Mutating a minibinder against a Streptomycetaceae DUF664 protein

The starting design was a 73-residue helical minibinder set against a DUF664 domain-containing protein from Streptomycetaceae. Its second helix lay along the target's helices and supplied most of the contacts, with the third helix supporting one side. All structures and binding outcomes here were computed, and none was measured.

Target sequence: MFDGQRTRRVLVGDERATLTSVLQWQRDTLMMTEFHVDDVDVAGSFKIWEDTCVRSRAVVDAAGSLDVTGSYDGQTYSLHYVLTHMIEEYARHNGHADLLREAIDGTTGE

Starting binder: MIKEFKELKKLKDKLYEKLLKSKKKSKSYYVNIISSIYLAIEYQYLLYKIFGIEDFSEYLKKFKKILKKLIKE

Computed backbone of the complex, before any changes:
Amino acid sequence: MFDGQRTRRVLVGDERATLTSVLQWQRDTLMMTEFHVDDVDVAGSFKIWEDTCVRSRAVVDAAGSLDVTGSYDGQTYSLHYVLTHMIEEYARHNGHADLLREAIDGTTGE
Amino acid sequence: MIKEFKELKKLKDKLYEKLLKSKKKSKSYYVNIISSIYLAIEYQYLLYKIFGIEDFSEYLKKFKKILKKLIKE
Repeated sequence: MFDGQRTRRVLVGDERATLTSVLQWQRDTLMMTEFHVDDVDVAGSFKIWEDTCVRSRAVVDAAGSLDVTGSYDGQTYSLHYVLTHMIEEYARHNGHADLLREAIDGTTGE
Repeated sequence: MIKEFKELKKLKDKLYEKLLKSKKKSKSYYVNIISSIYLAIEYQYLLYKIFGIEDFSEYLKKFKKILKKLIKE
């Protein structure tokens, strides 16, 4: 595993630097699985995902504060909640990927 | 959770079920990768829906097309 290929996590910093660096580390973890892909449609889905990540970072960068809120489906969310939840979901699914890979070929990606 | 993802989730589950019957390691690996991509996009879509001004539906259409193709293989 090449940990140096992922964006470094900010261990001491403000909330924005902390949350965005951890989220990017999770995205980079998912990206590292692309090295094992030899299918044009899977590679295409990674390209679409990368483009959505660029757009997502632009939205976060444009926000003046992580305390900004918005509404979806009758529920109000803060930006820092959304970032935290995204980190949770990436971590869960990257963990499932690691377990599946280990079960198939014995490789650990931790 | 996000109703725009309802069809995507069905397609993902269908593809996963099909590929679980395969003994090829690469197919199981693709299912896991594709599942991770869809969930990541689902939560990025929430960010766009709440705070963004862009229409995310074209990304959803592209993913649905890819999943439908993989299901047919």

Below, mutated residues belong to the binder and their contact partners to the target. Each round was built on the current lead, initially the starting design.

1. Glutamine 44, which hydrogen-bonded to Thr52 and packed against Cys53, Ser56 and Met86, was mutated to asparagine. Predicted binding was essentially unchanged, so the starting design stayed. The shorter amide made no steady contact, suggesting that glutamine's contacts were dispensable or offset elsewhere.

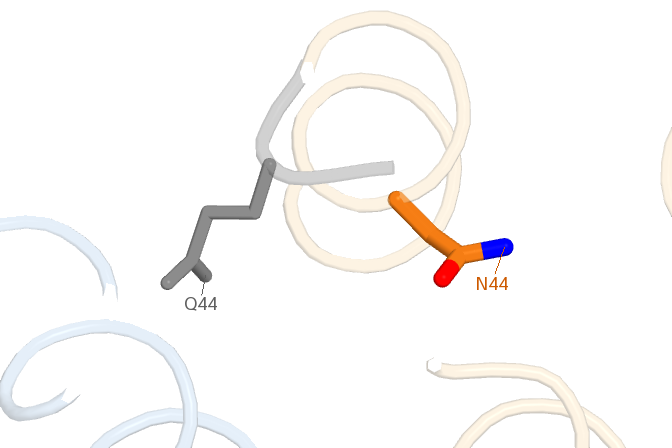
Glutamine 44 to asparagine, with no target residue near enough to draw; close-ups show old side chains gray, new ones orange and target residues blue. Only one of the repeated predictions is pictured each time, with dashes for its possible hydrogen bonds; only those that persist from model to model count as bonds in the text.

2. This round combined isoleucine 2 to valine, alanine 40 to glycine and tyrosine 59 to phenylalanine. The originals touched Tyr72, Tyr90 and the Ile48/Asp51/Thr52 patch, respectively. Predicted binding was reduced, and the set was dropped. Phe59 kept its patch, but Val2 lost contact and Gly40 only grazed the target. Glycine may also have weakened the helix.

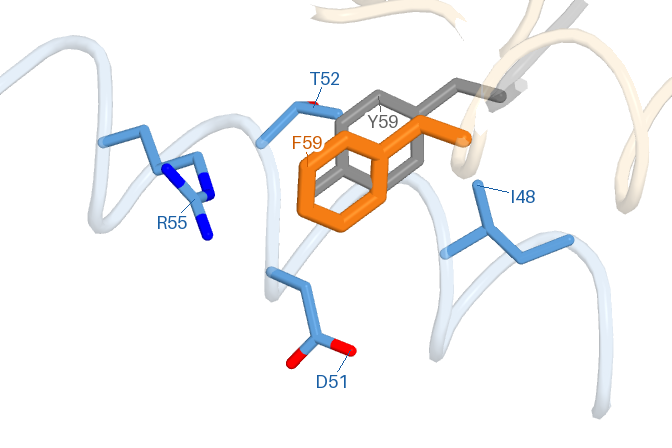
Tyrosine 59 to phenylalanine, with target Ile48, Asp51, Thr52 and Arg55.

3. Asparagine 32 to phenylalanine joined alanine 40 to glycine and glutamine 44 to tryptophan, at sites contacting Leu100, Tyr90 and the Thr52/Met86 area. These discarded mutations were predicted to diminish binding. Phe32 reached Thr33 and Ala97, while Trp44 lay on Thr52 and Arg55 without a hydrogen bond. Gly40, shared with round 2, was a suspect but was never tested alone.

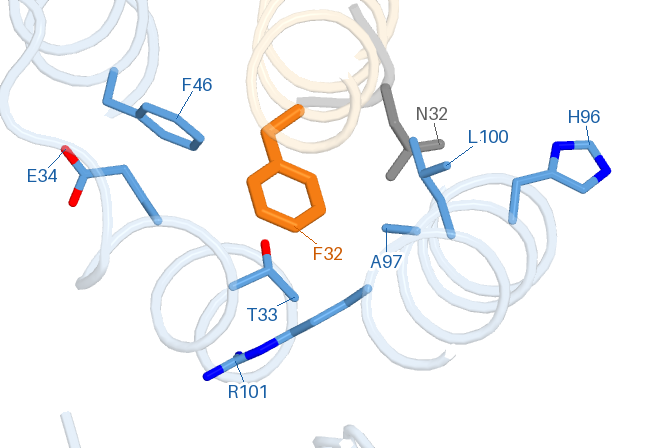
Asparagine 32 to phenylalanine, near target Thr33, Ala97, Leu100 and Arg101.

4. The mutations were asparagine 32 to proline, glutamine 44 to asparagine and lysine 49 to glutamine, at sites touching Leu100, the Thr52/Met86 area and Tyr72. Predicted binding improved, making this the current lead. The pose shifted: Pro32 met Leu30, Thr33 and Arg101, Asn44 hydrogen-bonded to Thr52's backbone, and Gln49 stayed on Tyr72. Binder Lys25 and Ser28 also reached Asp105. Since Asn44 alone had been neutral, the gain probably required at least one other mutation.

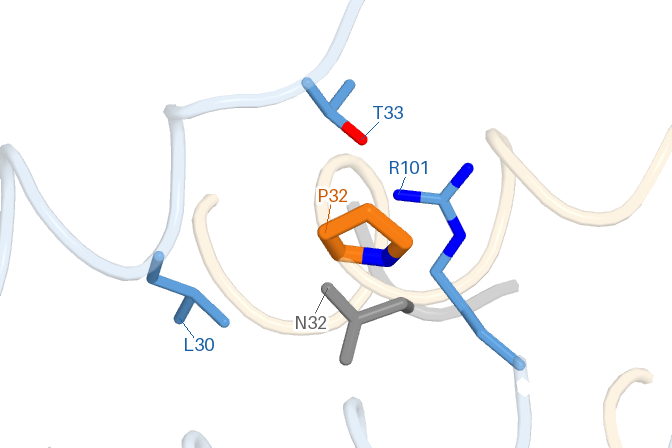
Asparagine 32 to proline, with target Leu30, Thr33 and Arg101.

5. Isoleucine 33 to leucine came with tyrosine 43 to glutamate. Ile33 had touched Phe35, while Tyr43 lay against Leu23, Ser56, Val82 and Met86. The pair was predicted to boost binding and was carried forward. Leu33 added Leu30, Val42 and Ser45, and Glu43 formed a salt bridge with Arg27. Broader packing, charge pairing or both could explain the gain.

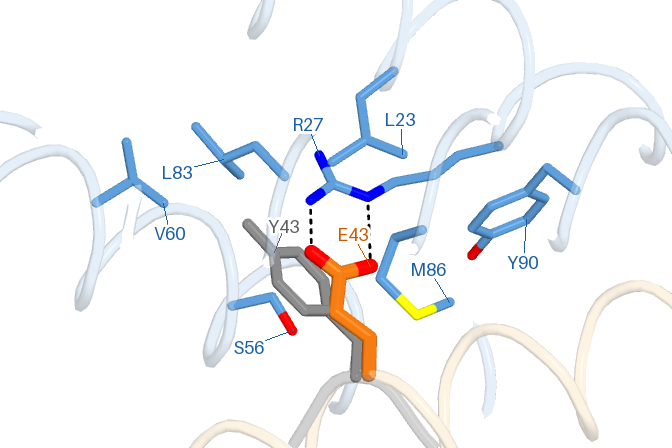
Tyrosine 43 to glutamate, near target Leu23, Arg27, Ser56 and Met86.

6. Leucine 19 to valine, lysine 25 to methionine and lysine 62 to leucine altered residues resting on Ile104, Asp105 and Ile48, respectively. Predicted binding fell, and the lead stood. Leu62 kept its partner, but Val19 lost contact. Met25 touched Ile104 and Asp105, though without the positive charge that may have suited the aspartate.

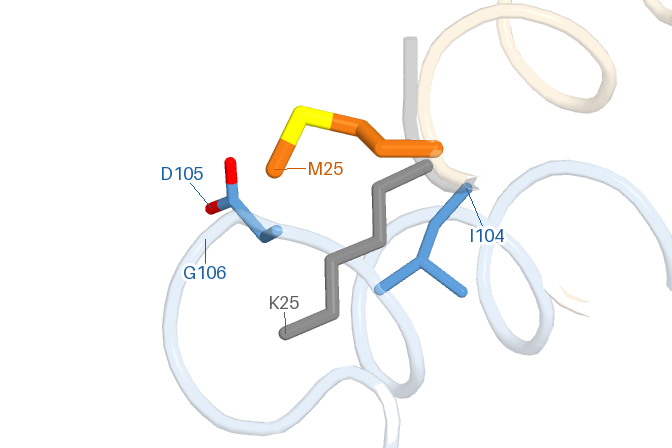
Lysine 25 to methionine, with target Ile104, Asp105 and Gly106.

7. Serine 28 to tyrosine was paired with serine 36 to tyrosine. Ser28 had hydrogen-bonded to Arg101 and touched Ile104 and Asp105, while Ser36 touched Leu30. Predicted binding was sharply reduced, and both were rejected. Tyr36 added Asn94, but Tyr28 merely brushed Leu100, and binder Tyr16 and Leu20 came off that residue. The rings were probably too bulky for the close fit.

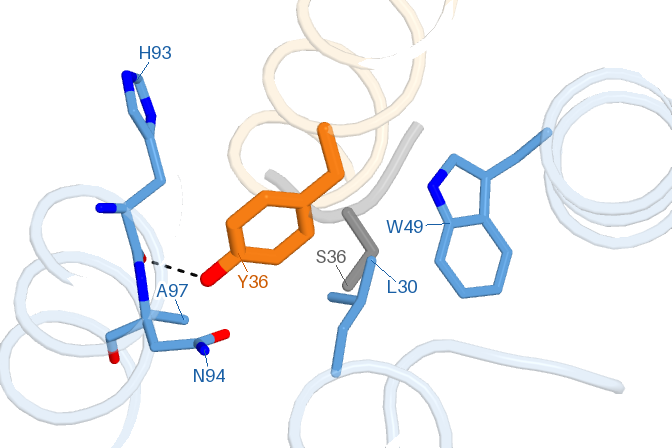
Serine 36 to tyrosine, near target Leu30, Trp49, His93 and Asn94.

8. This round tried leucine 33 to tryptophan, isoleucine 41 to aspartate and phenylalanine 51 to tryptophan. Leu33 lay by Phe35 and Val42, Ile41 skimmed Ile48 and Thr52, and Phe51 covered Val68, Thr69, Gly70 and Leu79. The trio was predicted to diminish binding and was set aside. Trp33 gained hydrogen bonds, but Asp41 had no steady partner and Trp51 touched only Val59 and Val68. Lost nonpolar packing may have outweighed the new bonds.

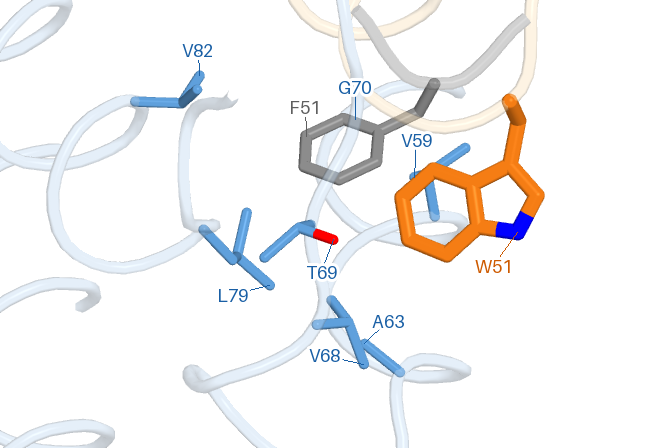
Phenylalanine 51 to tryptophan, near target Val59, Val68, Gly70 and Leu79.

9. Lysine 25 to aspartate accompanied tyrosine 29 to histidine and tyrosine 30 to alanine. Lys25 had touched Asp105, both tyrosines hydrogen-bonded to Asp39, and Tyr29 also packed on Phe35, His36 and Val42. Predicted binding declined, so none was kept. His29 met His36 and Ile104, and Ala30 met Val37, but the Asp39 bonds vanished. Asp25 lost contact, perhaps repelled by Asp105.

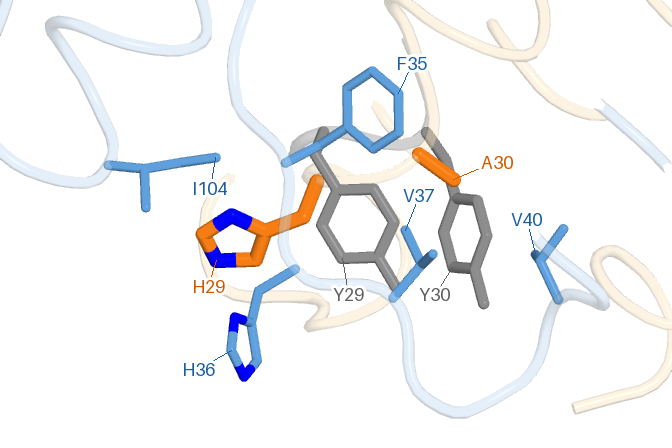
Tyrosine 29 to histidine and tyrosine 30 to alanine, near target Phe35, His36, Val37 and Ile104.

10. Serine 28 to lysine and tyrosine 29 to isoleucine, at the Arg101 and Phe35 contacts, joined isoleucine 50 to threonine. Ile50 had packed on Gly70, Tyr72 and Tyr77 and made a backbone hydrogen bond with Ser71. With predicted binding reduced, the lead stayed. Ile29 touched only Thr33, while Lys28 and Thr50 made glancing contacts, probably loosening both ends of the helix.

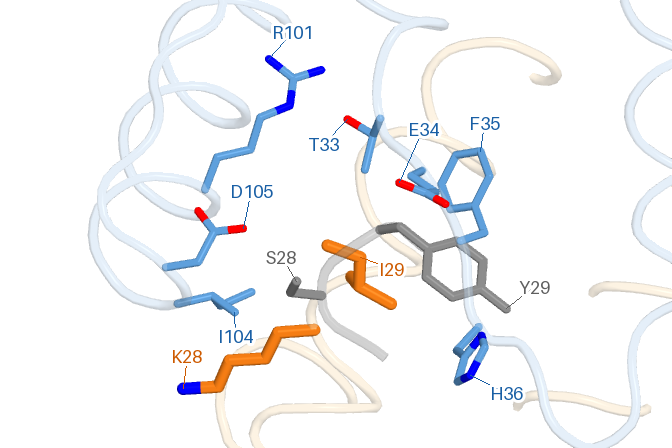
Tyrosine 29 to isoleucine and serine 28 to lysine, near target Thr33, Phe35, Arg101 and Asp105.

11. Isoleucine 37, against Ser45 and Ile48, was mutated to valine. Predicted binding improved, and this became the current lead. Val37 kept both partners, while binder Ile41 and Phe63 gained packing on Ile48, and binder Ile66 on Asp41. Trimming the side chain apparently let its neighbours settle closer.

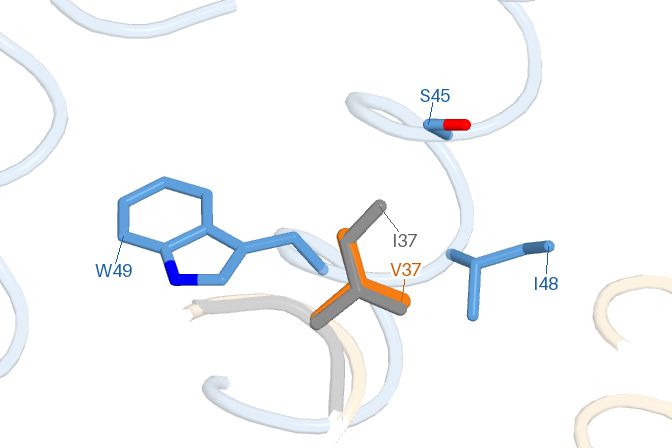
Isoleucine 37 to valine, with target Ser45, Ile48 and Trp49.

12. Serine 35 to threonine, glutamate 42 to tyrosine and glutamate 54 to valine came together. Ser35 had grazed His93 and Ala97, Glu42 sat by Met86 and the like-charged Glu89, and Glu54 formed a salt bridge with Arg55. The set was predicted to boost binding and was adopted. Thr35 packed more firmly, Tyr42 hydrogen-bonded to His85, and Val54 rested on Arg55, which gained hydrogen bonds from binder Asp55 and Tyr59. Relieving repulsion with Glu89 plausibly helped.

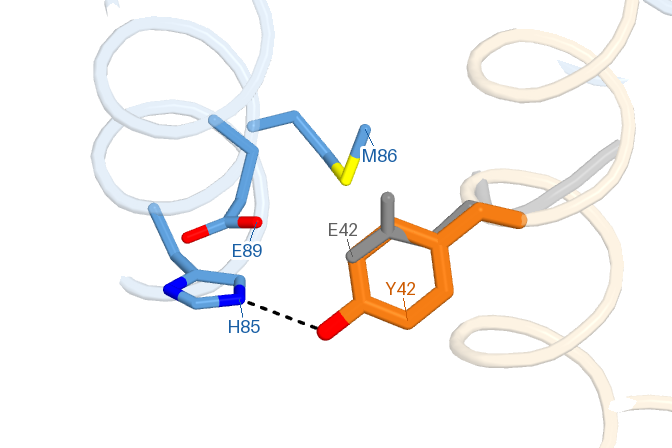
Glutamate 42 to tyrosine, with target His85, Met86 and Glu89.

13. Next came leucine 19 to methionine, leucine 39 to isoleucine and glutamate 43 to aspartate. Leu19 had skimmed Ile104, Leu39 packed on Glu89, Tyr90 and His93, and Glu43 paired with Arg27. Predicted binding was reduced, and the mutations were dropped. Met19 packed on Ile104, but Ile39 lost Glu89 and Asp43 lost the salt bridge, probably being too short.

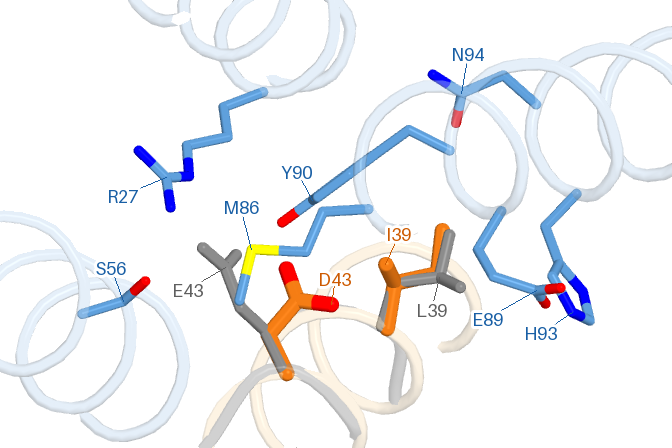
Leucine 39 to isoleucine and glutamate 43 to aspartate, near target Arg27, Met86, Glu89 and Tyr90.

14. Leucine 46, resting on Met86, was mutated to isoleucine. Predicted binding held about level, and leucine stayed. Ile46 touched Val82 instead, apparently an even trade of hydrophobic contacts.

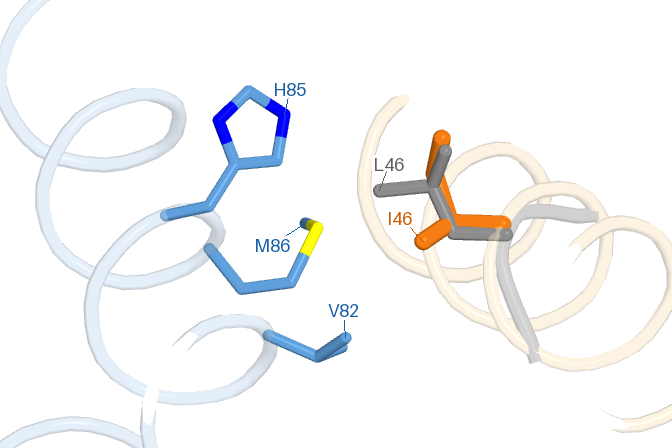
Leucine 46 to isoleucine, with target Val82, His85 and Met86.

15. Tyrosine 29 to proline was combined with isoleucine 34 to valine. Tyr29 had touched Phe35 and Val42, whereas Ile34 had no steady partner. Predicted binding was about unchanged, leaving the lead in place. Pro29 retained Phe35 and Val34 stayed clear of the target, suggesting that the aromatic ring was not essential.

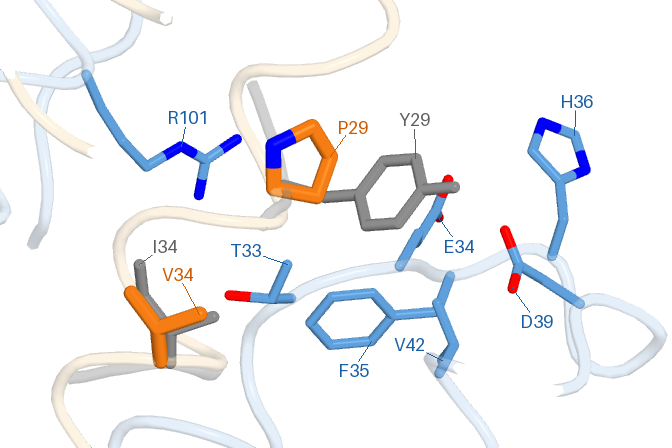
Tyrosine 29 to proline and isoleucine 34 to valine, near target Phe35, Asp39 and Val42.

16. Leucine 47 to phenylalanine, isoleucine 66 to leucine and lysine 69 to arginine changed residues contacting Ser56/Val59, Gly44 and Asp41, respectively. Predicted binding stayed much the same, and none was retained. Phe47 added Leu79 and Val82, Leu66 moved to Asp41 and Ser45, and Arg69 preserved a salt bridge with Asp41. The contacts did not explain why extra packing brought no gain.

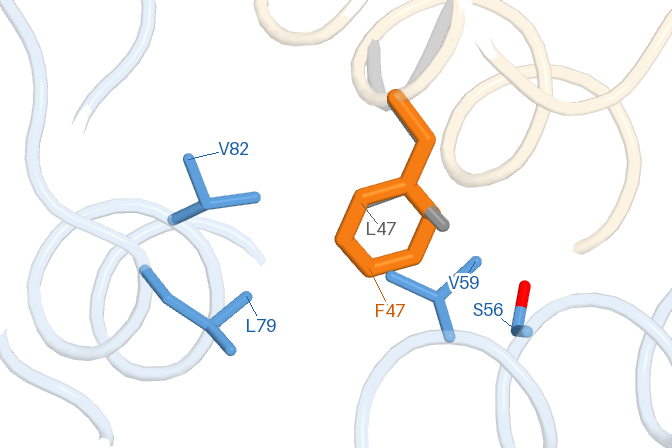
Leucine 47 to phenylalanine, with target Ser56, Val59, Leu79 and Val82.

The best design came from round 12 and also carried the mutations of rounds 4, 5 and 11. Its modelled interface was confident, and its predicted binding was greatly improved over the start.

Final binder: MIKEFKELKKLKDKLYEKLLKSKKKSKSYYVPLITSVYLAIYENYLLYQIFGIVDFSEYLKKFKKILKKLIKE

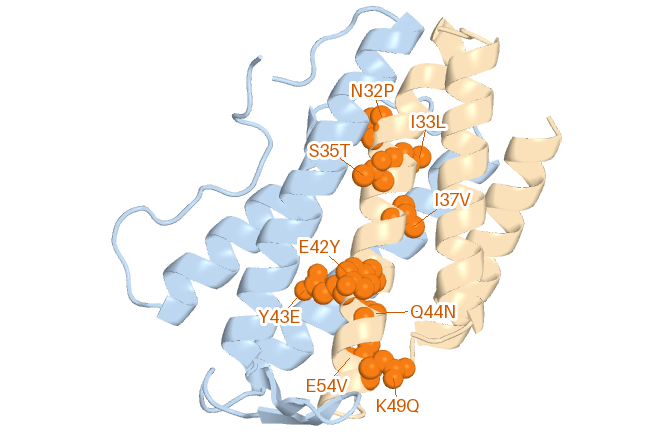
The final complex, with the target pale blue, the binder pale orange and side chains that differ from the start as orange spheres.

For this target, the predictions favored a close-fitting second helix, although only valine 37 showed a benefit in isolation. Compact binder residues suited its first half: Ser28 by target Asp105, Pro32 by Thr33 and Arg101, Thr35 by His93, Ser36 by Leu30, Val37 by Ile48 and Ala40 by Tyr90. Hydrophobic packing came from binder Leu33 on Val42, Leu39 on Tyr90, and Ile50 and Phe51 on the target's strands around Gly70.

The preferred polar contacts were binder Glu43, long enough to reach Arg27, uncharged Tyr42 beside His85 and Glu89, and Asn44 bonding to Thr52 and Ser56. Binder positions 46, 47, 66 and 69 tolerated similar chemistry. Going by combined mutations, the predictions argued against bulk at binder positions 28 and 36, glycine at 40, loss of the positive charge at 25, acids at 41 or 42, aspartate at 43, threonine at 50 and tryptophan at 33, 44 or 51.